# Mutating a minibinder against an Azospirillum BLUF domain-containing protein

## The starting design and how it sits

The starting design is an 85-residue helical minibinder set against a BLUF domain-containing protein from Azospirillum. None of these binders has been made or tested, so every structure and binding effect is a prediction.

Target sequence: MLQIVFRSQLTKLLSYTDIQKLCLASARNNRKAGVTGFMVECGGVFLEAIEGETREVDETFSRIRHDTRHDQMEIVYSENGLDRRRFGAWSMNVMFLDDDVFWQTVFGTGFSCDELLSSRALEPAFALGLLAMAYQYACTQAKVEPPPAGARPGRIPRIGHMLRR

Starting binder sequence: MTDEEKFANAVFALRGILKANAKGKFKSDEELKEAFREAFKKAKEDGLTSEDIDEMFYYMQFPKDPEVELTYAKAAVEVYPELLN

Here is the predicted structure of the unmutated complex.
């Protein structure tokens, strides 16, 4: 499998809800392609990982790169021959890092969203570590069942079956 | 607007109705159903298919309340009767 980790910036500020809509649209597309991923956001800057079969990840990354809603695309890390998914819980999910609780809980005092906005987020070890810690934090804080991770959409419950019950 | 953006907009409109219901906005199951039905009509006007609506269930954040899910399903079928298959 291929993993690509990259940073980008929105061309205009969006609300939390609008960013969540972007994330859901990405999740739906990623699910069709068997791609999984995770991203963190602060101040319109994203640090994102996508992973899956090489062709599907390359095609997904190409679509993201040509999306005019963001720019300043910077590849931080890529790995061919990945044996297992690192961010397999979701086809895509977003964690907002503008809350000090995450930073204080996971990294300690003196860490903030500035870590994402600086050149430090372009260091592969730091970027992967930030994504991994945010991913683990999101998995423990999940209050809603996330979409199943997978290469293909599973069988979705039909609304008609609910009404026959 | 892309098909994916239309799908996401519909999901978030329906999630907004769930949140409003949790805050006590709707006084009856019928009021809640009417709110869902209006959102499904908008989705249909935007070109979402019954297959899209069936898929949307996967992305909903339902409370643990079978009456809310049932009300949602009834509203969906009133707008997309082919869901009764």
């Amino acid at each position: 499998m291929l993993q690509i980790v990259f940073r980008s910036q929105l061309t205009k500020l969006l609300s939390y809800t609008d960013i969540q809509k972007l994330c859901l649209a990405s999740a739906r597309n990623n699910r069709k392609a068997g791609v999984t991923g995770f991203m963190v956001e602060c101040g319109g800057v994203f640090l994102e990982a996508i992973e899956g079969e090489t062709r599907e990840v390359d095609e997904t990354f190409s679509r993201i790169r040509h999306d005019t809603r963001h720019d300043q695309m910077e590849i931080v890390y890529s790995e061919n021959g990945l044996d297992r998914r690192r961010f397999g819980a979701w086809s895509m999910n977003v964690m907002f890092l503008d809350d000090d609780v995450f930073w204080q809980t996971v990294f300690g005092t003196g860490f903030s969203c500035d870590e994402l906005l600086s050149s430090r987020a372009l260091e592969p070890a730091f970027a992967l570590g930030l994504l991994a810690m945010a991913y683990q934090y999101a998995c423990t804080q999940a209050k809603v069942e996330p979409p199943p991770a997978g290469a293909r959409p599973g069988r979705i419950p039909r609304i008609g079956h609910m009404l026959r019950r | 607007m892309t098909d994916e953006e239309k799908f996401a907009n519909a999901v978030f409109a329906l999630r907004g109705i769930l949140k409003a219901n949790a805050k006590g906005k709707f006084k009856s199951d019928e009021e809640l159903k009417e709110a869902f039905r209006e959102a499904f009509k908008k989705a249909k006007e935007d070109g979402l298919t019954s297959e899209d609506i069936d898929e949307m269930f996967y992305y909903m954040q339902f409370p643990k309340d079978p009456e809310v899910e049932l009300t949602y399903a009834k509203a969906a079928v009133e707008v997309y009767p082919e869901l009764l298959n």

Helix 1 of the binder lies along a target helix, where binder Phe7, Val11 and Phe12 gather around target Leu24. From helix 3, binder Tyr59 joins this cluster and Tyr58 rests on target Arg31. The same helix supplies salt bridges, from Asp52 and Glu55 to target Arg28 and from Asp54 to target Arg158. Binder helix 4 covers target Ile159, Met162 and Leu163, while the binder's tail hydrogen-bonds to target Gly160 and Arg164.

Each step mutates the reference, meaning the best design so far, and is compared with it.

## Step 1: D54E

D54E has a roughly neutral influence on predicted binding. In binder helix 3, the longer glutamate keeps the packing against target Arg158 and the hydrogen bond to the backbone of target Ile159. It gives up the Arg158 salt bridge but adds packing on Ile159, plausibly an even trade. The starting design remains the reference.

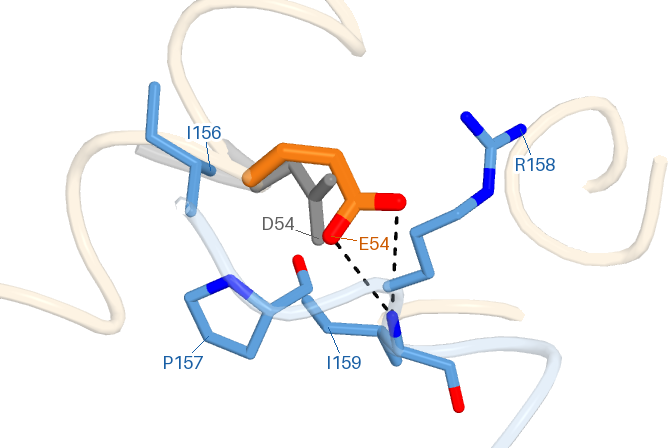
D54E beside target Arg158 and Ile159, with the old side chain in gray, the new one in orange and target residues in blue. Here and below, any dashes link polar atoms that lie close in one sampled model; some don't hold up in repeat predictions, and the text doesn't count them.

## Step 2: F7W/A8N/E69V

Once F7W/A8N/E69V is in the sequence, predicted affinity is lower. In the reference, binder Phe7 lies against target Leu24 and Arg28, binder Ala8 meets target Lys21, and binder Glu69 grazes target Met162. The variant cannot be placed reliably. Larger side chains may crowd the face of helix 1, but no single mutation can be blamed.

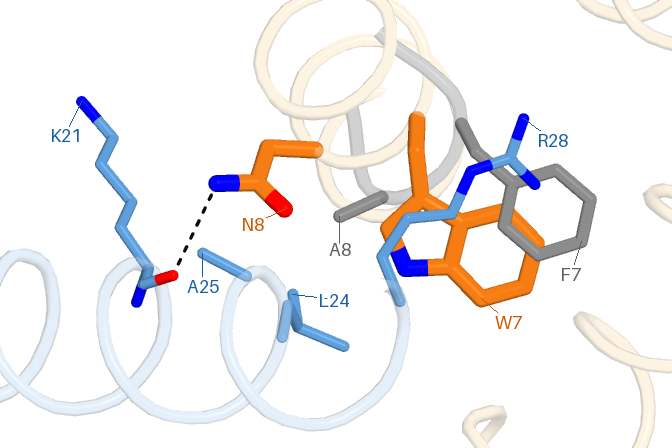
A8N and F7W with target Lys21, Leu24, Ala25 and Arg28.

## Step 3: K64N

In the computation, K64N appears to boost binding. Lys64, in a binder loop, has no lasting contact, whereas asparagine settles against target Lys143. Binder Tyr59 also gains packing on target Ala27 and a hydrogen bond to target Arg31. A short, neutral amide may sit more comfortably beside a lysine than another positive charge does. This variant becomes the reference.

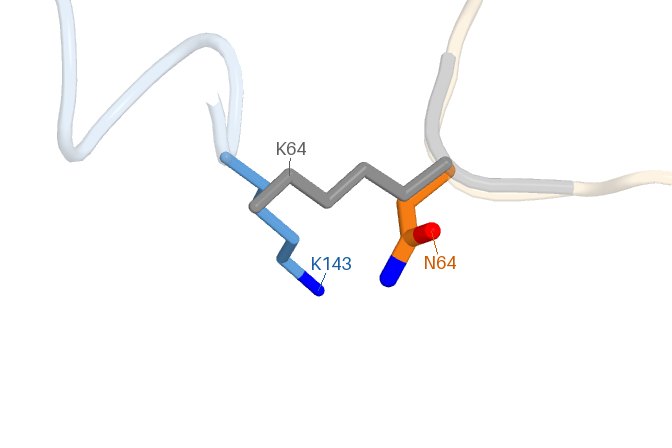
K64N near target Lys143, with the old binder overlaid on the new pose.

## Step 4: V11Y

According to the model, V11Y probably lowers affinity. Both valine and tyrosine reach from binder helix 1 to target Leu24. Contacts even appear elsewhere, including a hydrogen bond from binder Gln61 to target Asn93, so the contacts do not explain the decline. One possibility is the cost of bringing a hydroxyl into a nonpolar cluster. The mutation is set aside.

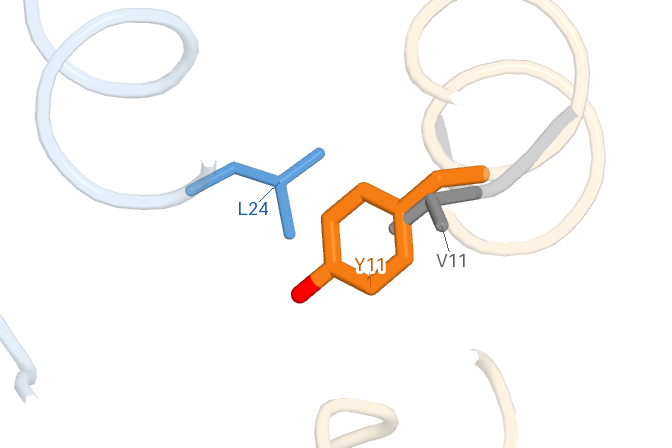
V11Y beside target Leu24.

## Step 5: E55W

E55W leaves the binder's modelled hold far looser than the reference's. Glu55, in binder helix 3, forms salt bridges with target Arg28 and Arg31 and leans on target Ile156. Tryptophan lies against Arg31 and Ile156 but cannot balance the charge of either arginine, which likely accounts for the loss. Glutamate stays.

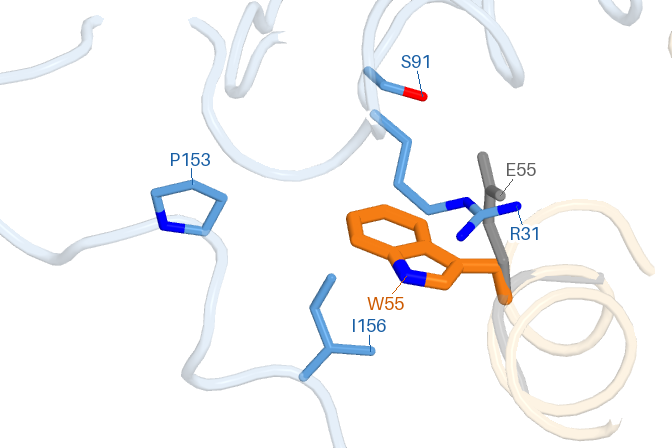
E55W with target Arg31, Ser91, Pro153 and Ile156, the old binder overlaid on the new pose.

## Step 6: F7Q

With F7Q, predicted affinity is sharply down. The reference lays the ring of binder Phe7 against target Arg28, while the variant finds no dependable pose. An aromatic ring offers an arginine a broad, flat surface that a flexible, polar glutamine probably cannot replace. Phenylalanine is retained.

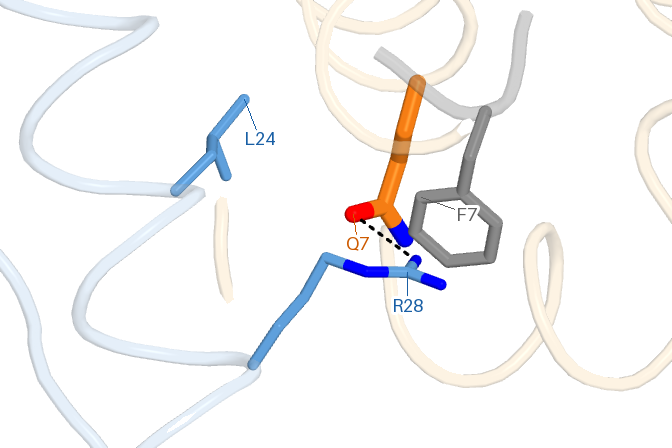
F7Q with target Leu24 and Arg28.

## Step 7: I53V/K74N/L84Q

I53V/K74N/L84Q is predicted to disfavor binding. Before and after, binder positions 53 and 74 only brush target Ile159 and Leu163, respectively. In the binder's tail, Gln84 keeps the backbone hydrogen bond to target Arg164 but loses leucine's packing on target Leu163. Binder Tyr59 also loses its contact with target Ala27 and its hydrogen bond to target Arg31. These losses may outweigh gains elsewhere, though the mutations' effects cannot be separated. None is kept.

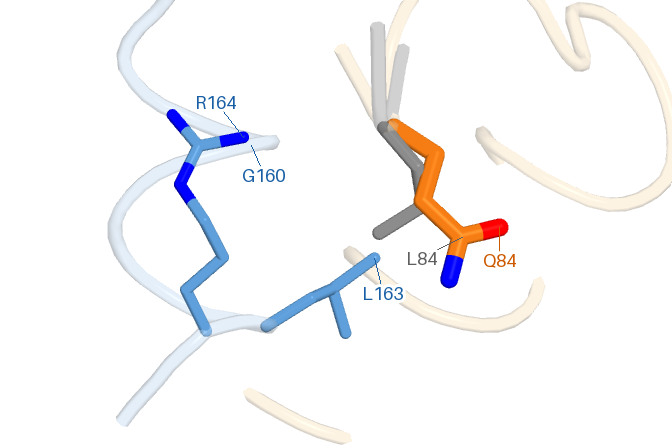
L84Q near target Gly160, Leu163 and Arg164.

## Step 8: F7Q/F12Y/I53V

Once F7Q/F12Y/I53V is introduced, expected affinity is far lower. In the reference, binder Phe7 meets target Arg28, binder Phe12 covers target Gln20, Lys21 and Leu24, and binder Ile53 hardly reaches target Ile159. The variant's placement is too uncertain to read. Since F7Q alone produces a large drop, this step says little about the other two mutations.

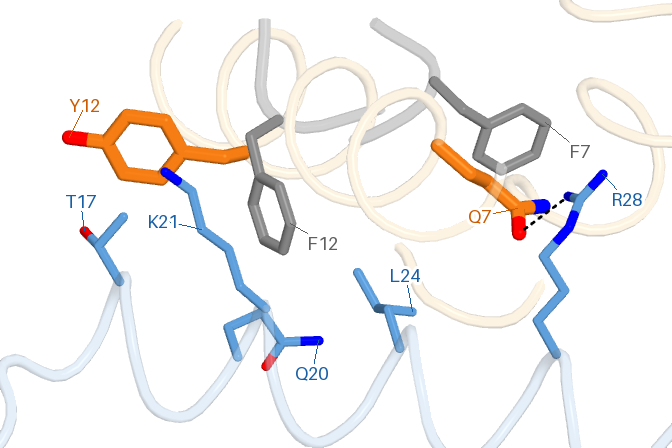
F12Y and F7Q with target Thr17, Gln20, Lys21, Leu24 and Arg28.

## Step 9: Y58W

In the prediction, Y58W appears to compromise binding. Tyr58 of binder helix 3 rests on target Arg31 and Gly154, and tryptophan keeps Arg31 while shifting to target Arg155 and Ile156. Meanwhile binder Phe57 leaves target Pro157, and binder Tyr59 loses its hydrogen bond to Arg31. The larger ring seems to fit at its neighbors' expense, and the reference stands.

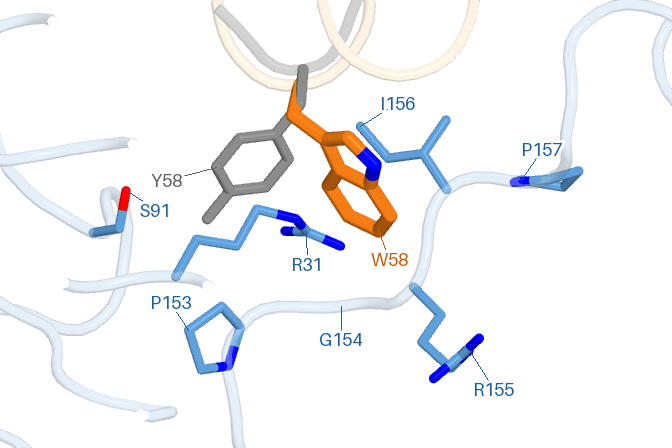
Y58W among target Arg31, Gly154, Arg155, Ile156 and Pro157.

## Step 10: F36Y/L70I/L83N

By the model's estimate, F36Y/L70I/L83N probably boosts affinity. In the binder's tail, Leu83 only skims target Gly160 and Arg164, whereas Asn83 packs against target Ile159 and makes a backbone-to-backbone hydrogen bond with Gly160. Binder position 36 has no steady contact either way, and position 70 stays at the fringe of target Leu163, now also grazing target Met162.

Elsewhere, binder Tyr58, Gln61 and Glu69 gain contacts with target Ile156, Asn93 and Met162, respectively. A better-seated tail is a plausible explanation, but the credit belongs to the set. All three mutations enter the reference.

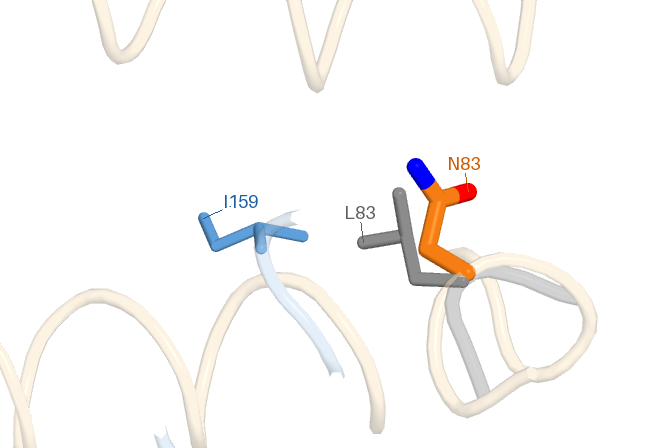
L83N beside target Ile159.

## Step 11: Q61F/A73K/K74Q

Q61F/A73K/K74Q leaves the predicted grip on the target much looser. Binder Phe61 cannot make glutamine's hydrogen bond to target Asn93, and binder Gln74 loses lysine's contact with target Leu163. Binder Lys73 still meets target Ile159, Met162 and Leu163, but brings a long, charged side chain to a nonpolar patch. Any of these could contribute, and the set is dropped.

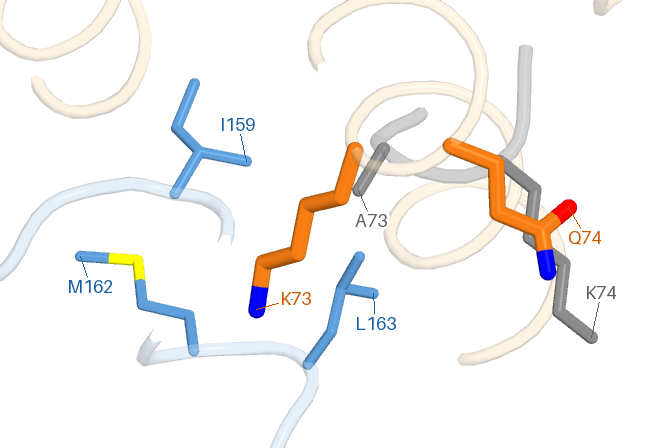
A73K and K74Q with target Ile159, Met162 and Leu163.

## Step 12: V11F

With V11F, computed affinity is up. Like valine, binder Phe11 contacts target Leu24, and binder Phe7 now joins it there. Binder Glu51 gains a salt bridge to target Arg158, although binder Glu69 and Asn83 give up some contacts. The larger hydrophobic side chain may enclose Leu24 more fully. The contrast with V11Y suggests that the hydroxyl is tyrosine's drawback, though the two steps start from different references. V11F is carried forward.

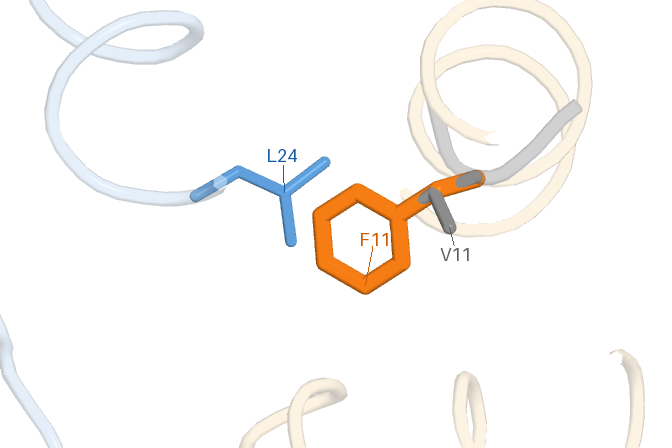
V11F beside target Leu24.

## Step 13: Y59Q

Y59Q, within the binding face of helix 3, is predicted to strongly disfavor binding. Binder Tyr59 spreads across target Leu24, Ala27, Arg28 and Arg31 and hydrogen-bonds to Arg31. No trustworthy pose emerges for the variant. Glutamine can form hydrogen bonds, but it presumably lacks the surface to span this stretch of helix. Tyrosine stays.

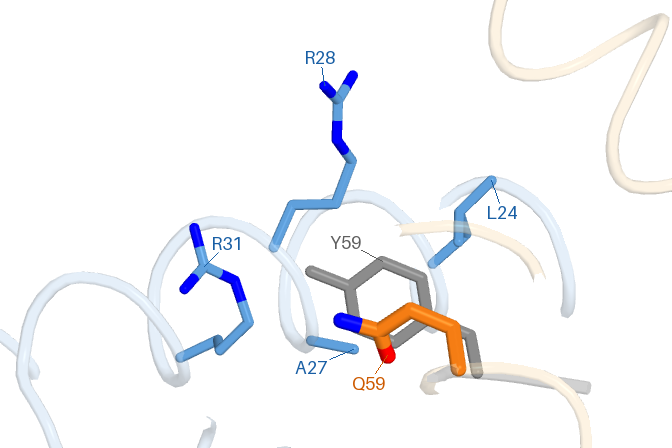
Y59Q with target Leu24, Ala27, Arg28 and Arg31, the variant overlaid on the earlier pose.

## Step 14: D65N

Once D65N is in place, modelled affinity is lower. Neither residue at this binder loop position holds a contact with the target. Yet target Lys143 loses both its backbone hydrogen bond with binder Phe62 and its salt bridge with binder Glu69. The aspartate may act indirectly, through the loop's shape or local charge, and it is retained.

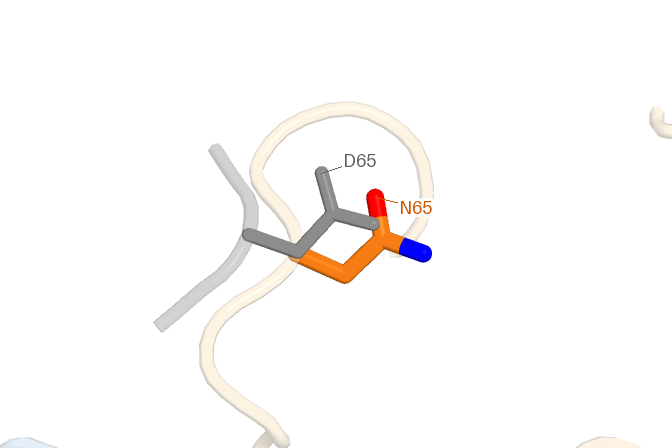
D65N, with no target residue close enough to be drawn.

## Step 15: N64D

In the calculation, N64D appears to weaken binding. Both side chains lie against target Lys143, and the aspartate gains no salt bridge to it. Binder Phe62 loses its backbone bond to that lysine and binder Glu51 its salt bridge to target Arg158, although the tail regains contacts. Since both lysine and aspartate fare worse than asparagine, simple charge attraction cannot explain this position. The neutral amide, which stays, may better suit the loop.

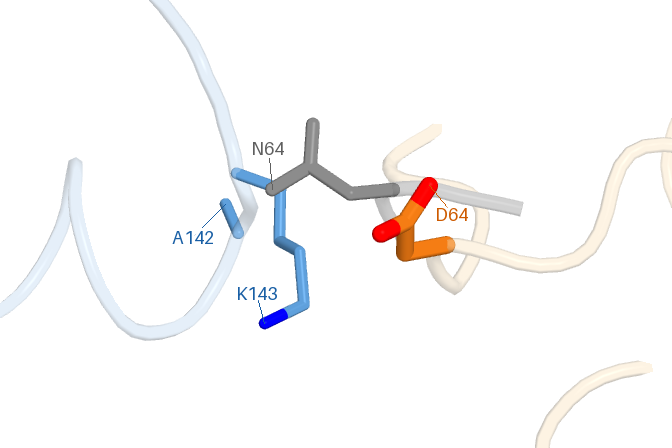
N64D near target Ala142 and Lys143.

## Step 16: A73K

The model indicates that A73K probably lowers affinity a great deal. Ala73 in binder helix 4 sits against target Leu163, which lysine only grazes. Binder Asp54 and Phe57 also lose target Pro157, and binder Glu55 loses target Ile156. A small side chain here likely lets the surfaces close together. A73K is discarded, and it could by itself account for the drop in step 11.

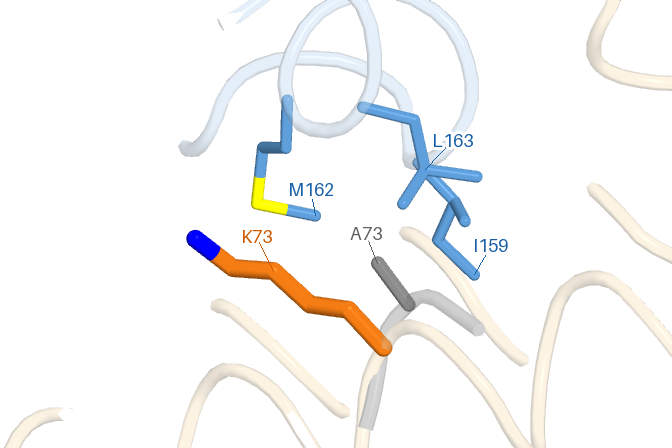
A73K with target Ile159, Met162 and Leu163.

## Step 17: K74W

K74W leaves the computed hold far looser than in the reference. Tryptophan, like lysine, reaches from binder helix 4 to target Leu163. Binder Glu69 and Asn83 gain contacts, but binder Asp54 and Phe57 come away from target Pro157, and binder Tyr58 loses packing on target Gly154. The rigid ring may shift the binder enough to unseat helix 3. Lysine is kept.

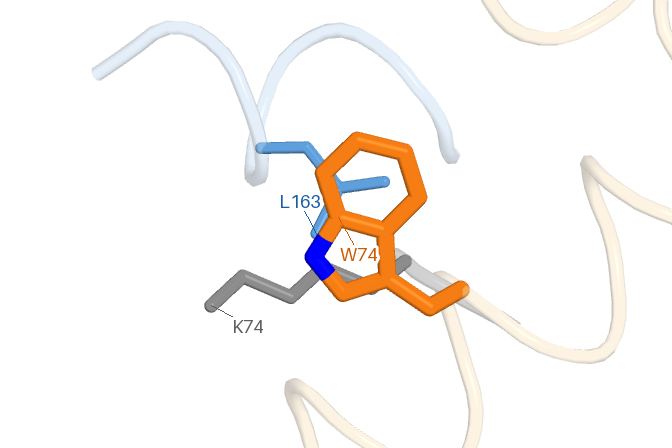
K74W beside target Leu163.

## Step 18: Q61G/E69F/L84A

For Q61G/E69F/L84A, predicted affinity is steeply down. Binder Gly61 loses the hydrogen bond to target Asn93, binder Phe69 trades a salt bridge with target Lys143 for packing on target Met162, and binder Ala84 no longer hydrogen-bonds to target Arg164. The backbone bond between binder Phe62 and Lys143 also disappears. The combined loss of polar links is a likely cause, with no single mutation isolated. The reference is unchanged.

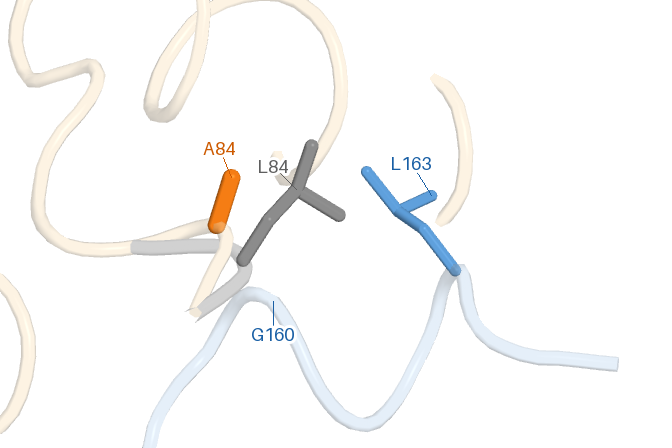
L84A near target Gly160 and Leu163.

## The final design

The best design is the reference from step 12, carrying V11F/F36Y/K64N/L70I/L83N. It is predicted to bind far better than the start, and its interface is modelled with confidence.

Final binder sequence: MTDEEKFANAFFALRGILKANAKGKFKSDEELKEAYREAFKKAKEDGLTSEDIDEMFYYMQFPNDPEVEITYAKAAVEVYPENLN

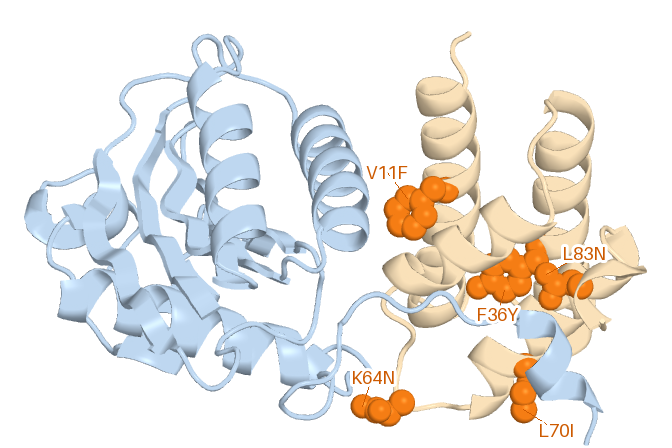
The final complex, with the target in pale blue, the binder in pale orange and side chains that differ from the start as orange spheres.

## What this target wants from a binder

The predictions favor aromatic cover for the target helix bearing Leu24, Arg28 and Arg31. Binder Phe7, Phe11, Phe12, Tyr58 and Tyr59 provide it, with the strongest evidence for the rings at 7 and 59. They also favor acids facing the target's arginines, above all binder Glu55 near target Arg28. Binder position 54, beside target Arg158, accepts either aspartate or glutamate.

At the target's nonpolar patch of Ile159, Met162 and Leu163, the preferred binder has a small Ala73 and keeps Lys74, with its tail hydrogen-bonded alongside. Binder Asn83 is supported only together with Tyr36 and Ile70. Around target Lys143, the favored arrangement has neutral Asn64, Asp65 and a salt-bridging Glu69 on the binder, while binder Gln61 reaches target Asn93.

On the binder, the predictions argue against glutamine at 7 or 59, tyrosine at 11, lysine or aspartate at 64, asparagine at 65, lysine at 73, and tryptophan at 55, 58 or 74. Added bulk is favored where it appears to complete a hydrophobic cluster, and disfavored where it costs salt bridges or disturbs the packing of helix 3.